# Reshaping an antibody Fv against an anti-sigma factor antagonist

The target is the anti-sigma factor antagonist from Actinacidiphila alni.

Target sequence: MSDHTLTVSSQPHALGATVIGVRGELDQHTAPQLHDALADAPFTPGGRVILDLAALHYCDSTGITALIAAYQLADRSGARLTLAGPREDLMRLFSVLGIDQLFVVQPTVEEAVASEGHH

Starting Fv, numbered sequentially along each chain: VH: QVQLVESGGGLVKPGGSLRLSCVSSGFSVSYRWGSWVRQAPGGGLEWVANINTSLGDIYYVDSVKGRFTSSRDNTKNSLFLQLNSLRAEDTGIYYCTRRENKPENWGQGTLVTVSS VL: DVVLTQSPLSLPVILGQPASISCRSSQSLPEEIQKLLKNWFQQRPGQSPRRLIYKMSDRDSGVPERFSGSGSGTDFTLEISRVEAEDVGIYYCMQIAEGPATFGQGTKVEIK

Folding the sequences together gives this model.
């Protein structure tokens, strides 16, 4: 996979959140991998899903649509979605489209987990 | 019950400066965006500045670029708007708002009057 | 820059009758994104603005069911099914846009 690669992983984390790592390039060729991971993720009432975007270094309009689908899935299910570590260029792209205000963003996965942990 | 309290308004001559503050209190949730919106007497709403509190990106309406500077201090739950080179057309009530999913929160506003 | 064109700008209404306000955005975006960015605000006399509708059709907390939002493409509409006395005020459409939010000019709703 030389030109259009994406690696999506899913791991439980302490405090009950699920972390989905999204690494590489998110575009029309790779978006199905993210959709598959989202379909298996615990989007349930009270569920906590964190998308780790620190290693996502390319995202086009199809990729943006996939991230919006994650937002809508969380919103409809009553789960909480947090984006962790999006690069500045991704956040600037969100801002151009006006959608950055839809997402909860934290600088790192550890901060995202800590901010959602209530004991 | 989140509260937003604006302060720092007042009467100032053209060319003068003011510094507006907006302090948030209530339940502790992450802030994503802060905005300043103004309303001239008898007029409509005009967005003035928008701050992405996560990235620090700041956007201004063209009429205030170079004259107004917005900032934030997340540790104090505060937004600031520095108003420089004020003009009569900057007169109005300045609102601070935090765009959360529900409900959206607005302050009560602080009056800025620019008059000779 | 995004421009919102609101119609009408003045709307005399009769208590108990329906009312409708339209807004058109100059910005075209994919439908899934556009609807997430569309809002309606109410400003009663002497009060701060209050969000009524967000994501084109979702009522904010505490907003009566007589308020509804709808739309497609660049056009979106606020409807009041039965106007009540407390509905007097100025209504603004708003779209979250590149960097800034953009407001319509406002529609003044008055009881005839």
């Amino acid at each position: 996979m030389s030109d259009h690669t994406l690696t999506v992983s899913s791991q439980p984390h302490a405090l009950g959140a699920t972390v989905i790592g999204v690494r590489g390039e998110l575009d029309q060729h790779t978006a199905p991998q993210l959709h598959d991971a989202l379909a298996d993720a615990p989007f349930t009432p009270g569920g906590r899903v964190i998308l780790d975007l620190a290693a996502l270094h390319y995202c086009d309009s199809t990729g943006i649509t996939a991230l919006i689908a994650a937002y809508q899935l969380a919103d409809r299910s009553g789960a909480r979605l947090t984006l962790a570590g999006p690069r500045e260029d991704l956040m600037r792209l969100f801002s151009v489209l006006g959608i950055d205000q839809l997402f909860v963003v934290q600088p790192t996965v550890e901060e995202a987990v800590a901010s959602e942990g209530h004991h | 019950q989140v509260q937003l309290v604006e302060s720092g308004g007042g009467l100032v001559k053209p060319g003068g400066s003011l510094r507006l503050s907006c302090v948030s209190s209530g339940f502790s949730v992450s802030y994503r965006w802060g905005s300043w919106v103004r309303q001239a007497p008898g007029g409509g709403l005009e967005w003035v500045a928008n701050i992405n509190t996560s990235l620090g990106d700041i956007y201004y309406v063209d009429s205030v670029k170079g004259r107004f500077t917005s900032s934030r201090d997340n540790t104090k739950n505060s937004l600031f708007l520095q108003l420089n080179s004020l003009r009569a057309e900057d007169t109005g009530i300045y609102y601070c708002t935090r765009r959360e999913n529900k409900p959206e929160n607005w302050g009560q506003g602080t009056l800025v009057t620019v008059s000779s | 820059d995004v421009v919102l064109t609101q119609s009408p700008l003045s709307l005399p209404v009769i208590l108990g009758q329906p009312a409708s306000i339209s807004c058109r955005s100059s910005q075209s975006l994919p439908e899934e994104i556009q609807k997430l960015l569309k809002n309606w605000f109410q400003q009663r006399p002497g009060q701060s603005p209050r969000r009524l509708i967000y994501k084109m059709s979702d009522r904010d907390s505490g907003v009566p069911e007589r308020f509804s939002g709808s739309g497609s493409g660049t056009d979106f509409t606020l409807e009041i099914s039965r106007v009540e006395a407390e509905d007097v005020g100025i209504y603004y459409c708003m779209q979250i846009a590149e960097g800034p939010a953009t407001f319509g000019q406002g529609t003044k709703v008055e009881i005839k």

Every structure and effect on binding described here comes from computation, not experiment.

## Candidate 1: VL I96N

VL I96, in CDR-L3, rests against target Q101. Swapping in asparagine is predicted to weaken binding. The candidate has no reliable bound position, which suggests that nonpolar bulk matters here. The starting Fv remains the current lead.

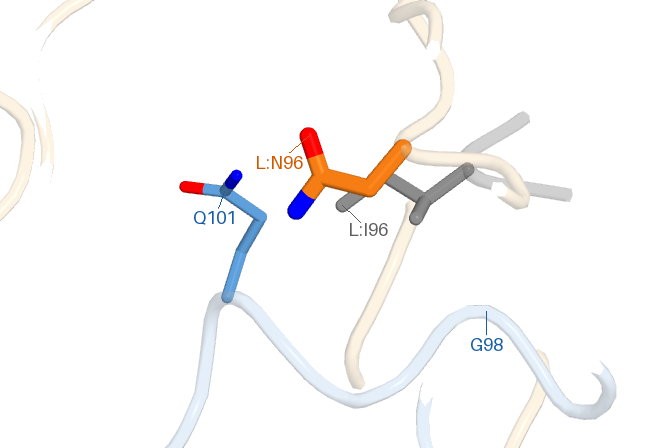
VL I96N near target G98 and Q101, with the old side chain gray, the new one orange and target residues blue. Here and below, any dashes link polar atoms that lie close in one sampled model; the text counts only contacts that most of the models share.

## Candidate 2: VL G99T

VL G99, also in CDR-L3, makes no lasting target contact. Threonine probably impairs binding and is dropped. The modelled complex becomes uncertain, perhaps because the loop needs glycine's small size or backbone freedom.

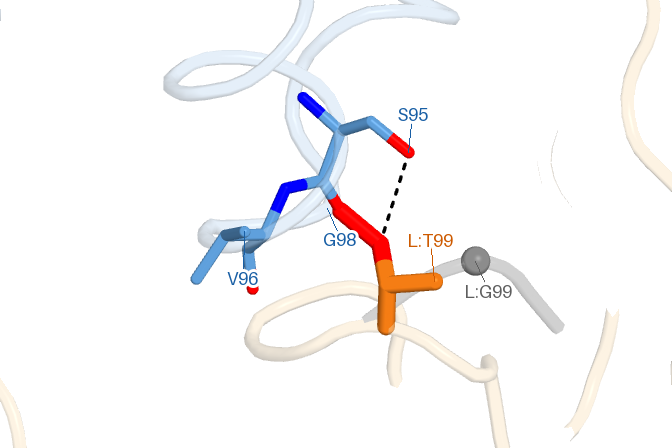
VL G99T with target S95, V96 and G98.

## Candidate 3: VL E98I

Neighbouring VL E98 lies against target V96. With isoleucine, predicted binding suffers, so glutamate stays. No dependable binding arrangement emerges; a branched, nonpolar side chain may suit this loop position poorly.

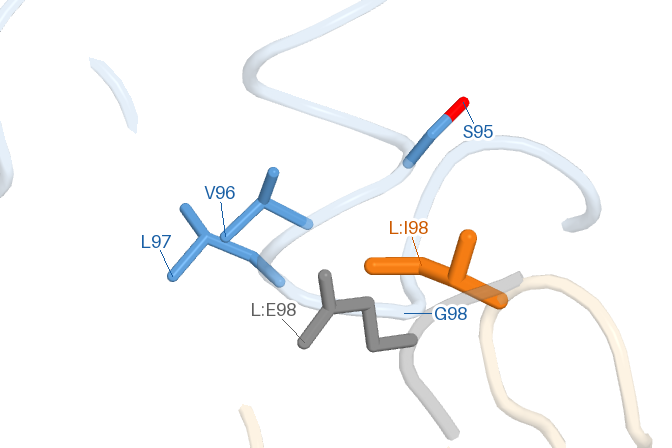
VL E98I beside target S95 through G98.

## Candidate 4: VL K35Y

VL K35, in CDR-L1, has no steady target partner. If tyrosine is engineered in, affinity is expected to stay about the same. It hydrogen bonds to target Q72, but VH R32 stops packing against target F103 and V104, possibly cancelling the gain. The swap is set aside.

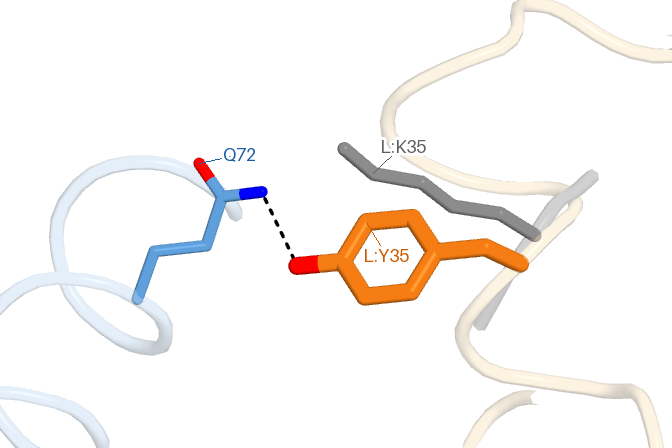
VL K35Y with target Q72.

## Candidate 5: VL A101N

VL A101, in CDR-L3, does not consistently touch the target. Swapping in asparagine is predicted to make a far stronger binder. The new amide hydrogen bonds to target Q101, and VL K55 gains a hydrogen bond to target Q72. Asparagine likely offers Q101 a polar partner that alanine's methyl group cannot. This becomes the current lead.

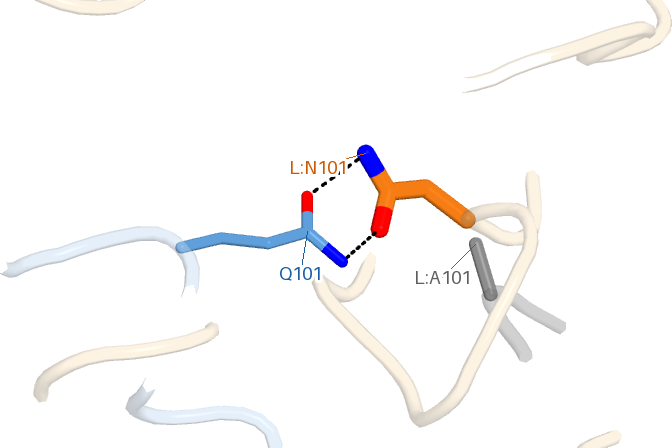
VL A101N with target Q101.

## Candidate 6: VL L37I

VL L37, in CDR-L1, grazes target L97, G98, I99 and L102. Isoleucine probably impairs binding and is not kept. It brushes only target G98, and although VL I33 now meets target I99, VL K55 loses its bond to target Q72. Branching nearer the backbone may fit this hydrophobic patch less well.

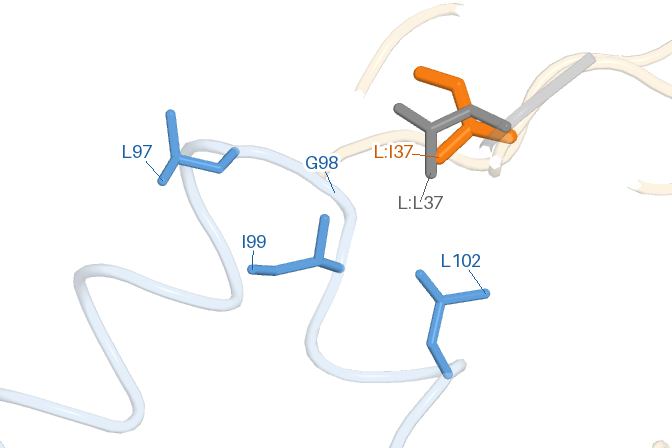
VL L37I with target L97, G98, I99 and L102.

## Candidate 7: VH R99P

VH R99, in CDR-H3, hydrogen bonds to target Q101. With proline, modelled binding suffers, and the current lead stands. That contact disappears, as does the bond from VL K55 to target Q72. Proline cannot donate a hydrogen bond and may also distort the loop.

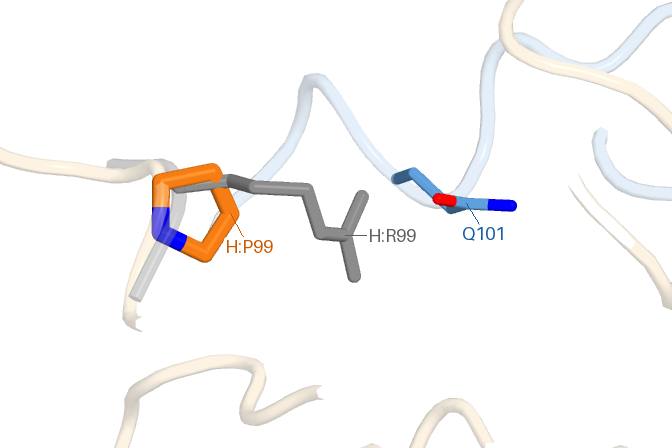
VH R99P with target Q101.

## Candidate 8: VH S30E

VH S30, in CDR-H1, lacks a stable target contact. If glutamate replaces it, the Fv is expected to be an essentially unchanged partner. Glutamate finds no contact either, which likely explains the result, though VH Y31 now touches target V104. Serine stays.

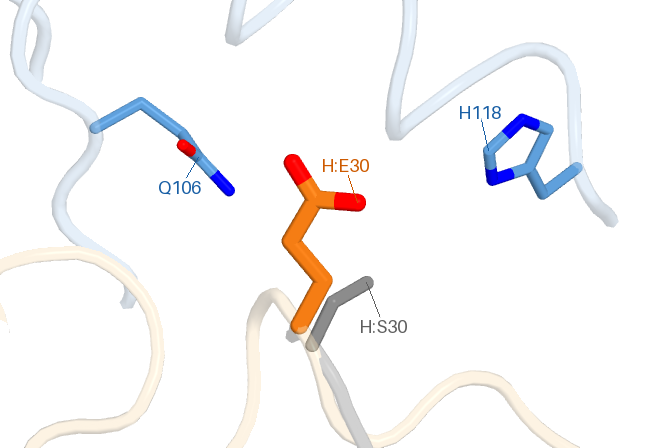
VH S30E with target Q106 and H118.

## Candidate 9: VH L55F

VH L55, in CDR-H2, nestles against target M91, V105 and P107. Swapping in phenylalanine is predicted to leave a weaker binder. The ring keeps the first two partners but misses P107. VH Y31 picks up target Q106, while VL K55 loses its bond to target Q72. The patch seems to fit the smaller leucine, which stays.

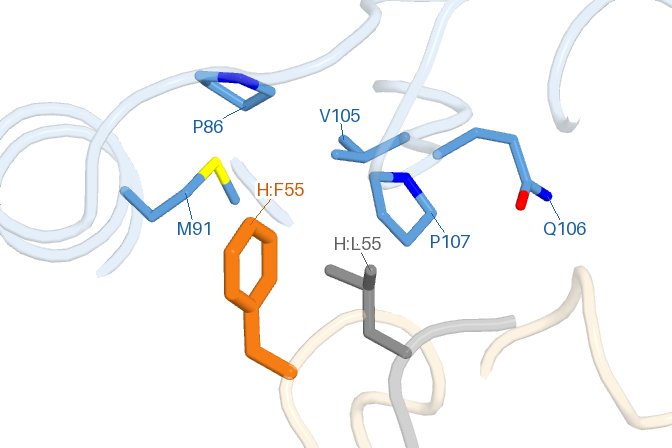
VH L55F with target M91, V105 and P107.

## Candidate 10: VH R99N

VH R99, hydrogen bonded to target Q101, now becomes asparagine. This probably impairs binding. The shorter side chain only skims Q101, suggesting that polarity without arginine's reach or charge is insufficient. Arginine is retained.

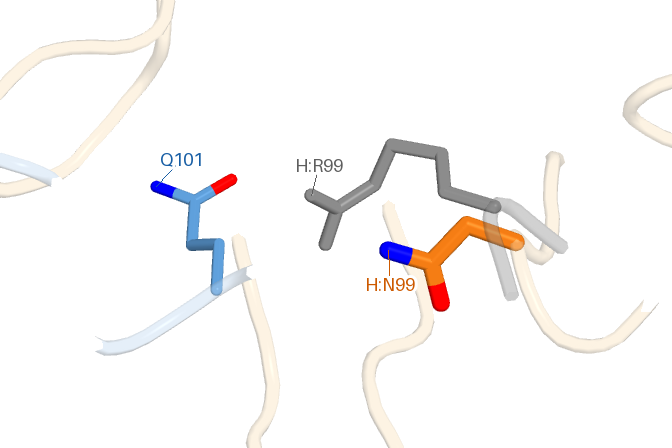
VH R99N with target Q101.

## Candidate 11: VL I96F

VL I96 still leans on target Q101. With phenylalanine, predicted binding improves. The ring covers both target Q101 and L102, and VL L37 settles against target I99, although VL I33 leaves target I68. A broader nonpolar surface plausibly helps, consistent with asparagine's poor showing here. The swap joins VL A101N in the current lead.

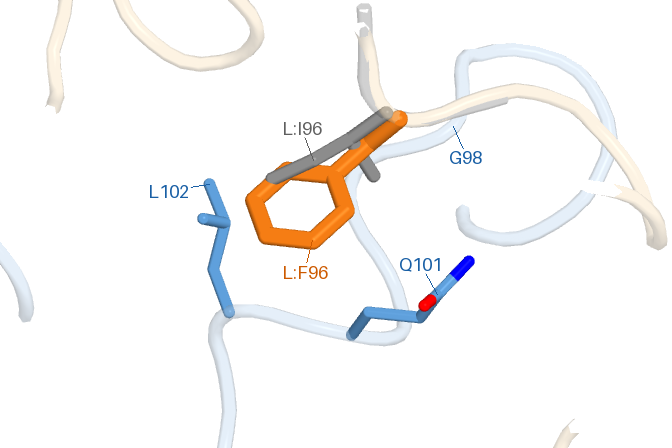
VL I96F with target G98, Q101 and L102.

## Candidate 12: VL E98N

In the current lead, VL E98 forms a salt bridge with target R92 and touches target S95 and V96. If asparagine takes its place, little change in affinity is expected. It keeps that packing and trades the bridge for a hydrogen bond to S95, while VL L37 gains target G98. Given the isoleucine result, polarity may matter more than charge. Glutamate stays.

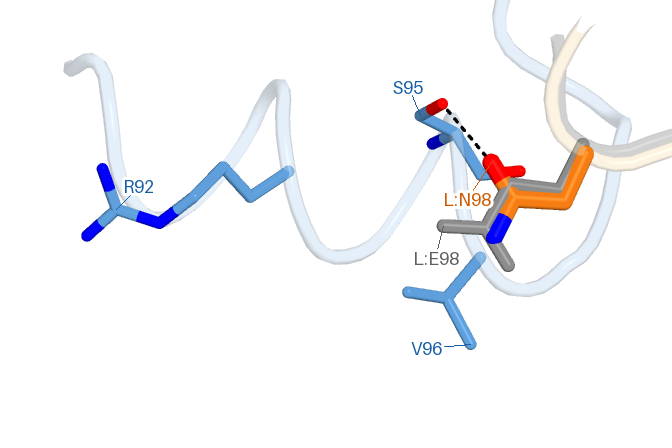
VL E98N with target R92, S95 and V96.

## Candidate 13: VH S30E

VH S30 still has no steady contact in the updated lead. Swapping in glutamate is predicted to leave about as good a binder. It merely brushes target V104, apparently too lightly to matter, and is not adopted.

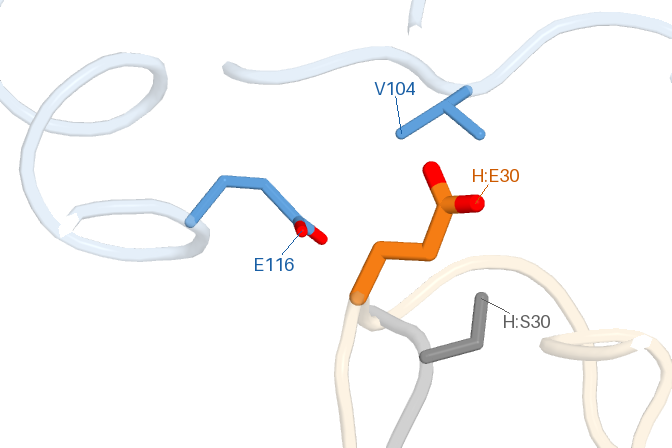
VH S30E with target V104 and E116.

## Candidate 14: VL Y54F

VL Y54, a framework residue, hydrogen bonds to target D75. Phenylalanine probably makes little difference to binding. Removing the hydroxyl ends that contact; VL I33 also leaves target L97, and VL K55 loses its bond to target Q72. These contacts may be dispensable, but the current lead keeps tyrosine.

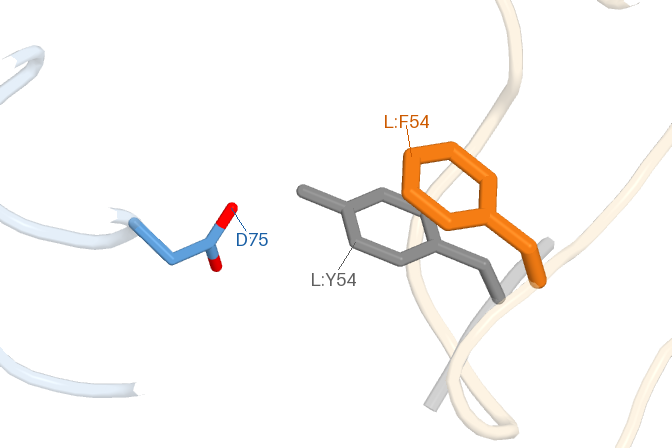
VL Y54F with target D75.

## Candidate 15: VH Y31T

VH Y31, in CDR-H1, sits against target S115. With threonine, computed binding is largely unaffected. The smaller residue makes no lasting contact, implying that the ring contributes little. The swap is not carried forward.

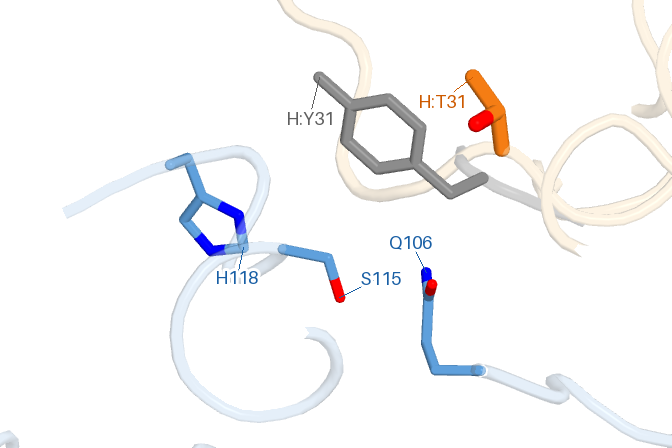
VH Y31T with target Q106, S115 and H118.

## Candidate 16: VH E100G

VH E100, in CDR-H3, has no persistent target contact. If glycine is engineered in, the Fv is predicted to be a tighter partner. Glycine makes no contact either, but packing shifts elsewhere: VL I33 moves from target L97 to I99, VL L37 meets target G98, and VL Y54 presses against target D75. Added flexibility or the lost charge may let the Fv settle better, though the contacts do not establish why. The swap enters the current lead.

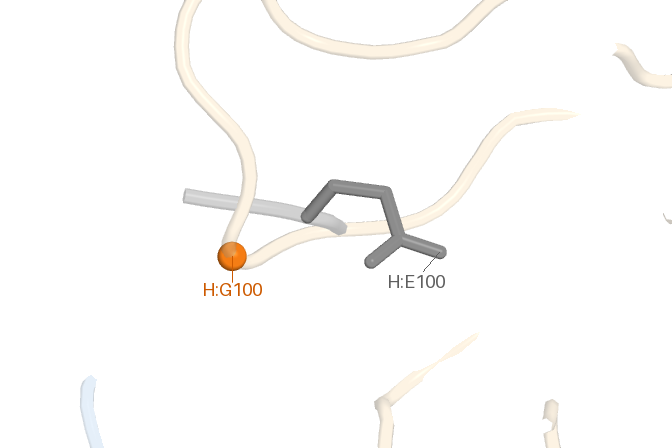
VH E100G, with no target residue near enough to draw.

## Candidate 17: VH W33T

VH W33, in CDR-H1, lies across target D100 and Q101 and hydrogen bonds to the D100 backbone. Swapping in threonine is predicted to weaken binding. Only its Q101 contact survives. VH N52 gains a hydrogen bond to target D100, but VH S54 trades its bond to the target V105 backbone for packing against M91 and V105, and VH L55 loses target V105 and P107. The large indole likely helps seat neighbouring CDR-H2, and tryptophan stays.

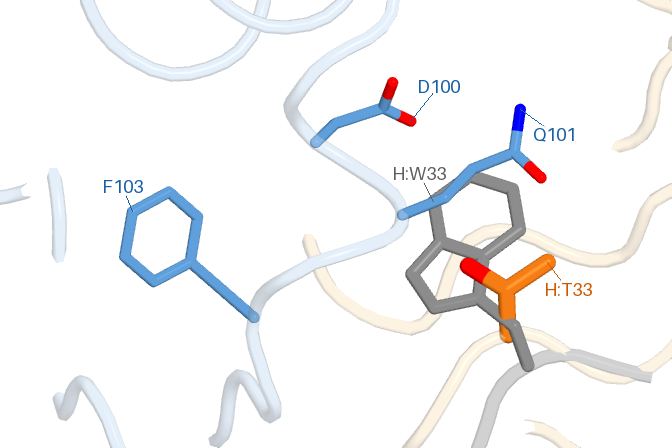
VH W33T with target D100, Q101 and F103.

## What this target wants from a binder

The best design overall carries VL A101N, VL I96F and VH E100G. Its interface is confidently modelled, and its predicted binding is far better than that of the starting Fv.

Final sequence: VH: QVQLVESGGGLVKPGGSLRLSCVSSGFSVSYRWGSWVRQAPGGGLEWVANINTSLGDIYYVDSVKGRFTSSRDNTKNSLFLQLNSLRAEDTGIYYCTRRGNKPENWGQGTLVTVSS VL: DVVLTQSPLSLPVILGQPASISCRSSQSLPEEIQKLLKNWFQQRPGQSPRRLIYKMSDRDSGVPERFSGSGSGTDFTLEISRVEAEDVGIYYCMQFAEGPNTFGQGTKVEIK

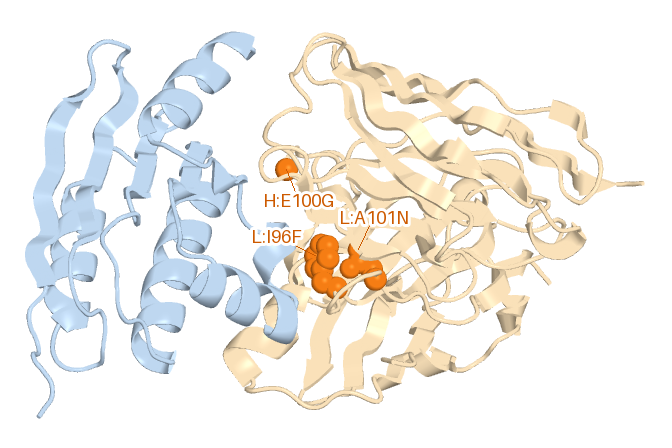
The final complex, with the target pale blue, the binder pale orange and side chains that differ from the start as orange spheres.

The predictions favor surrounding target Q101 with hydrogen-bonding partners and broad rings: an amide at VL 101, a long arginine at VH 99, phenylalanine at VL 96 and tryptophan at VH 33. For the flanking hydrophobic patches, they prefer leucine to isoleucine at VL 37 and to phenylalanine at VH 55. They also favor a polar side chain at VL 98 and glycine at VL 99 and VH 100.

VH 30, VH 31, VL 35 and VL 54 tolerate the swaps tried, without predicted benefit. The changes to avoid are shortening VH R99 or VH W33, putting a small polar residue at VL 96, and introducing beta-branched side chains at VL 37, 98 or 99.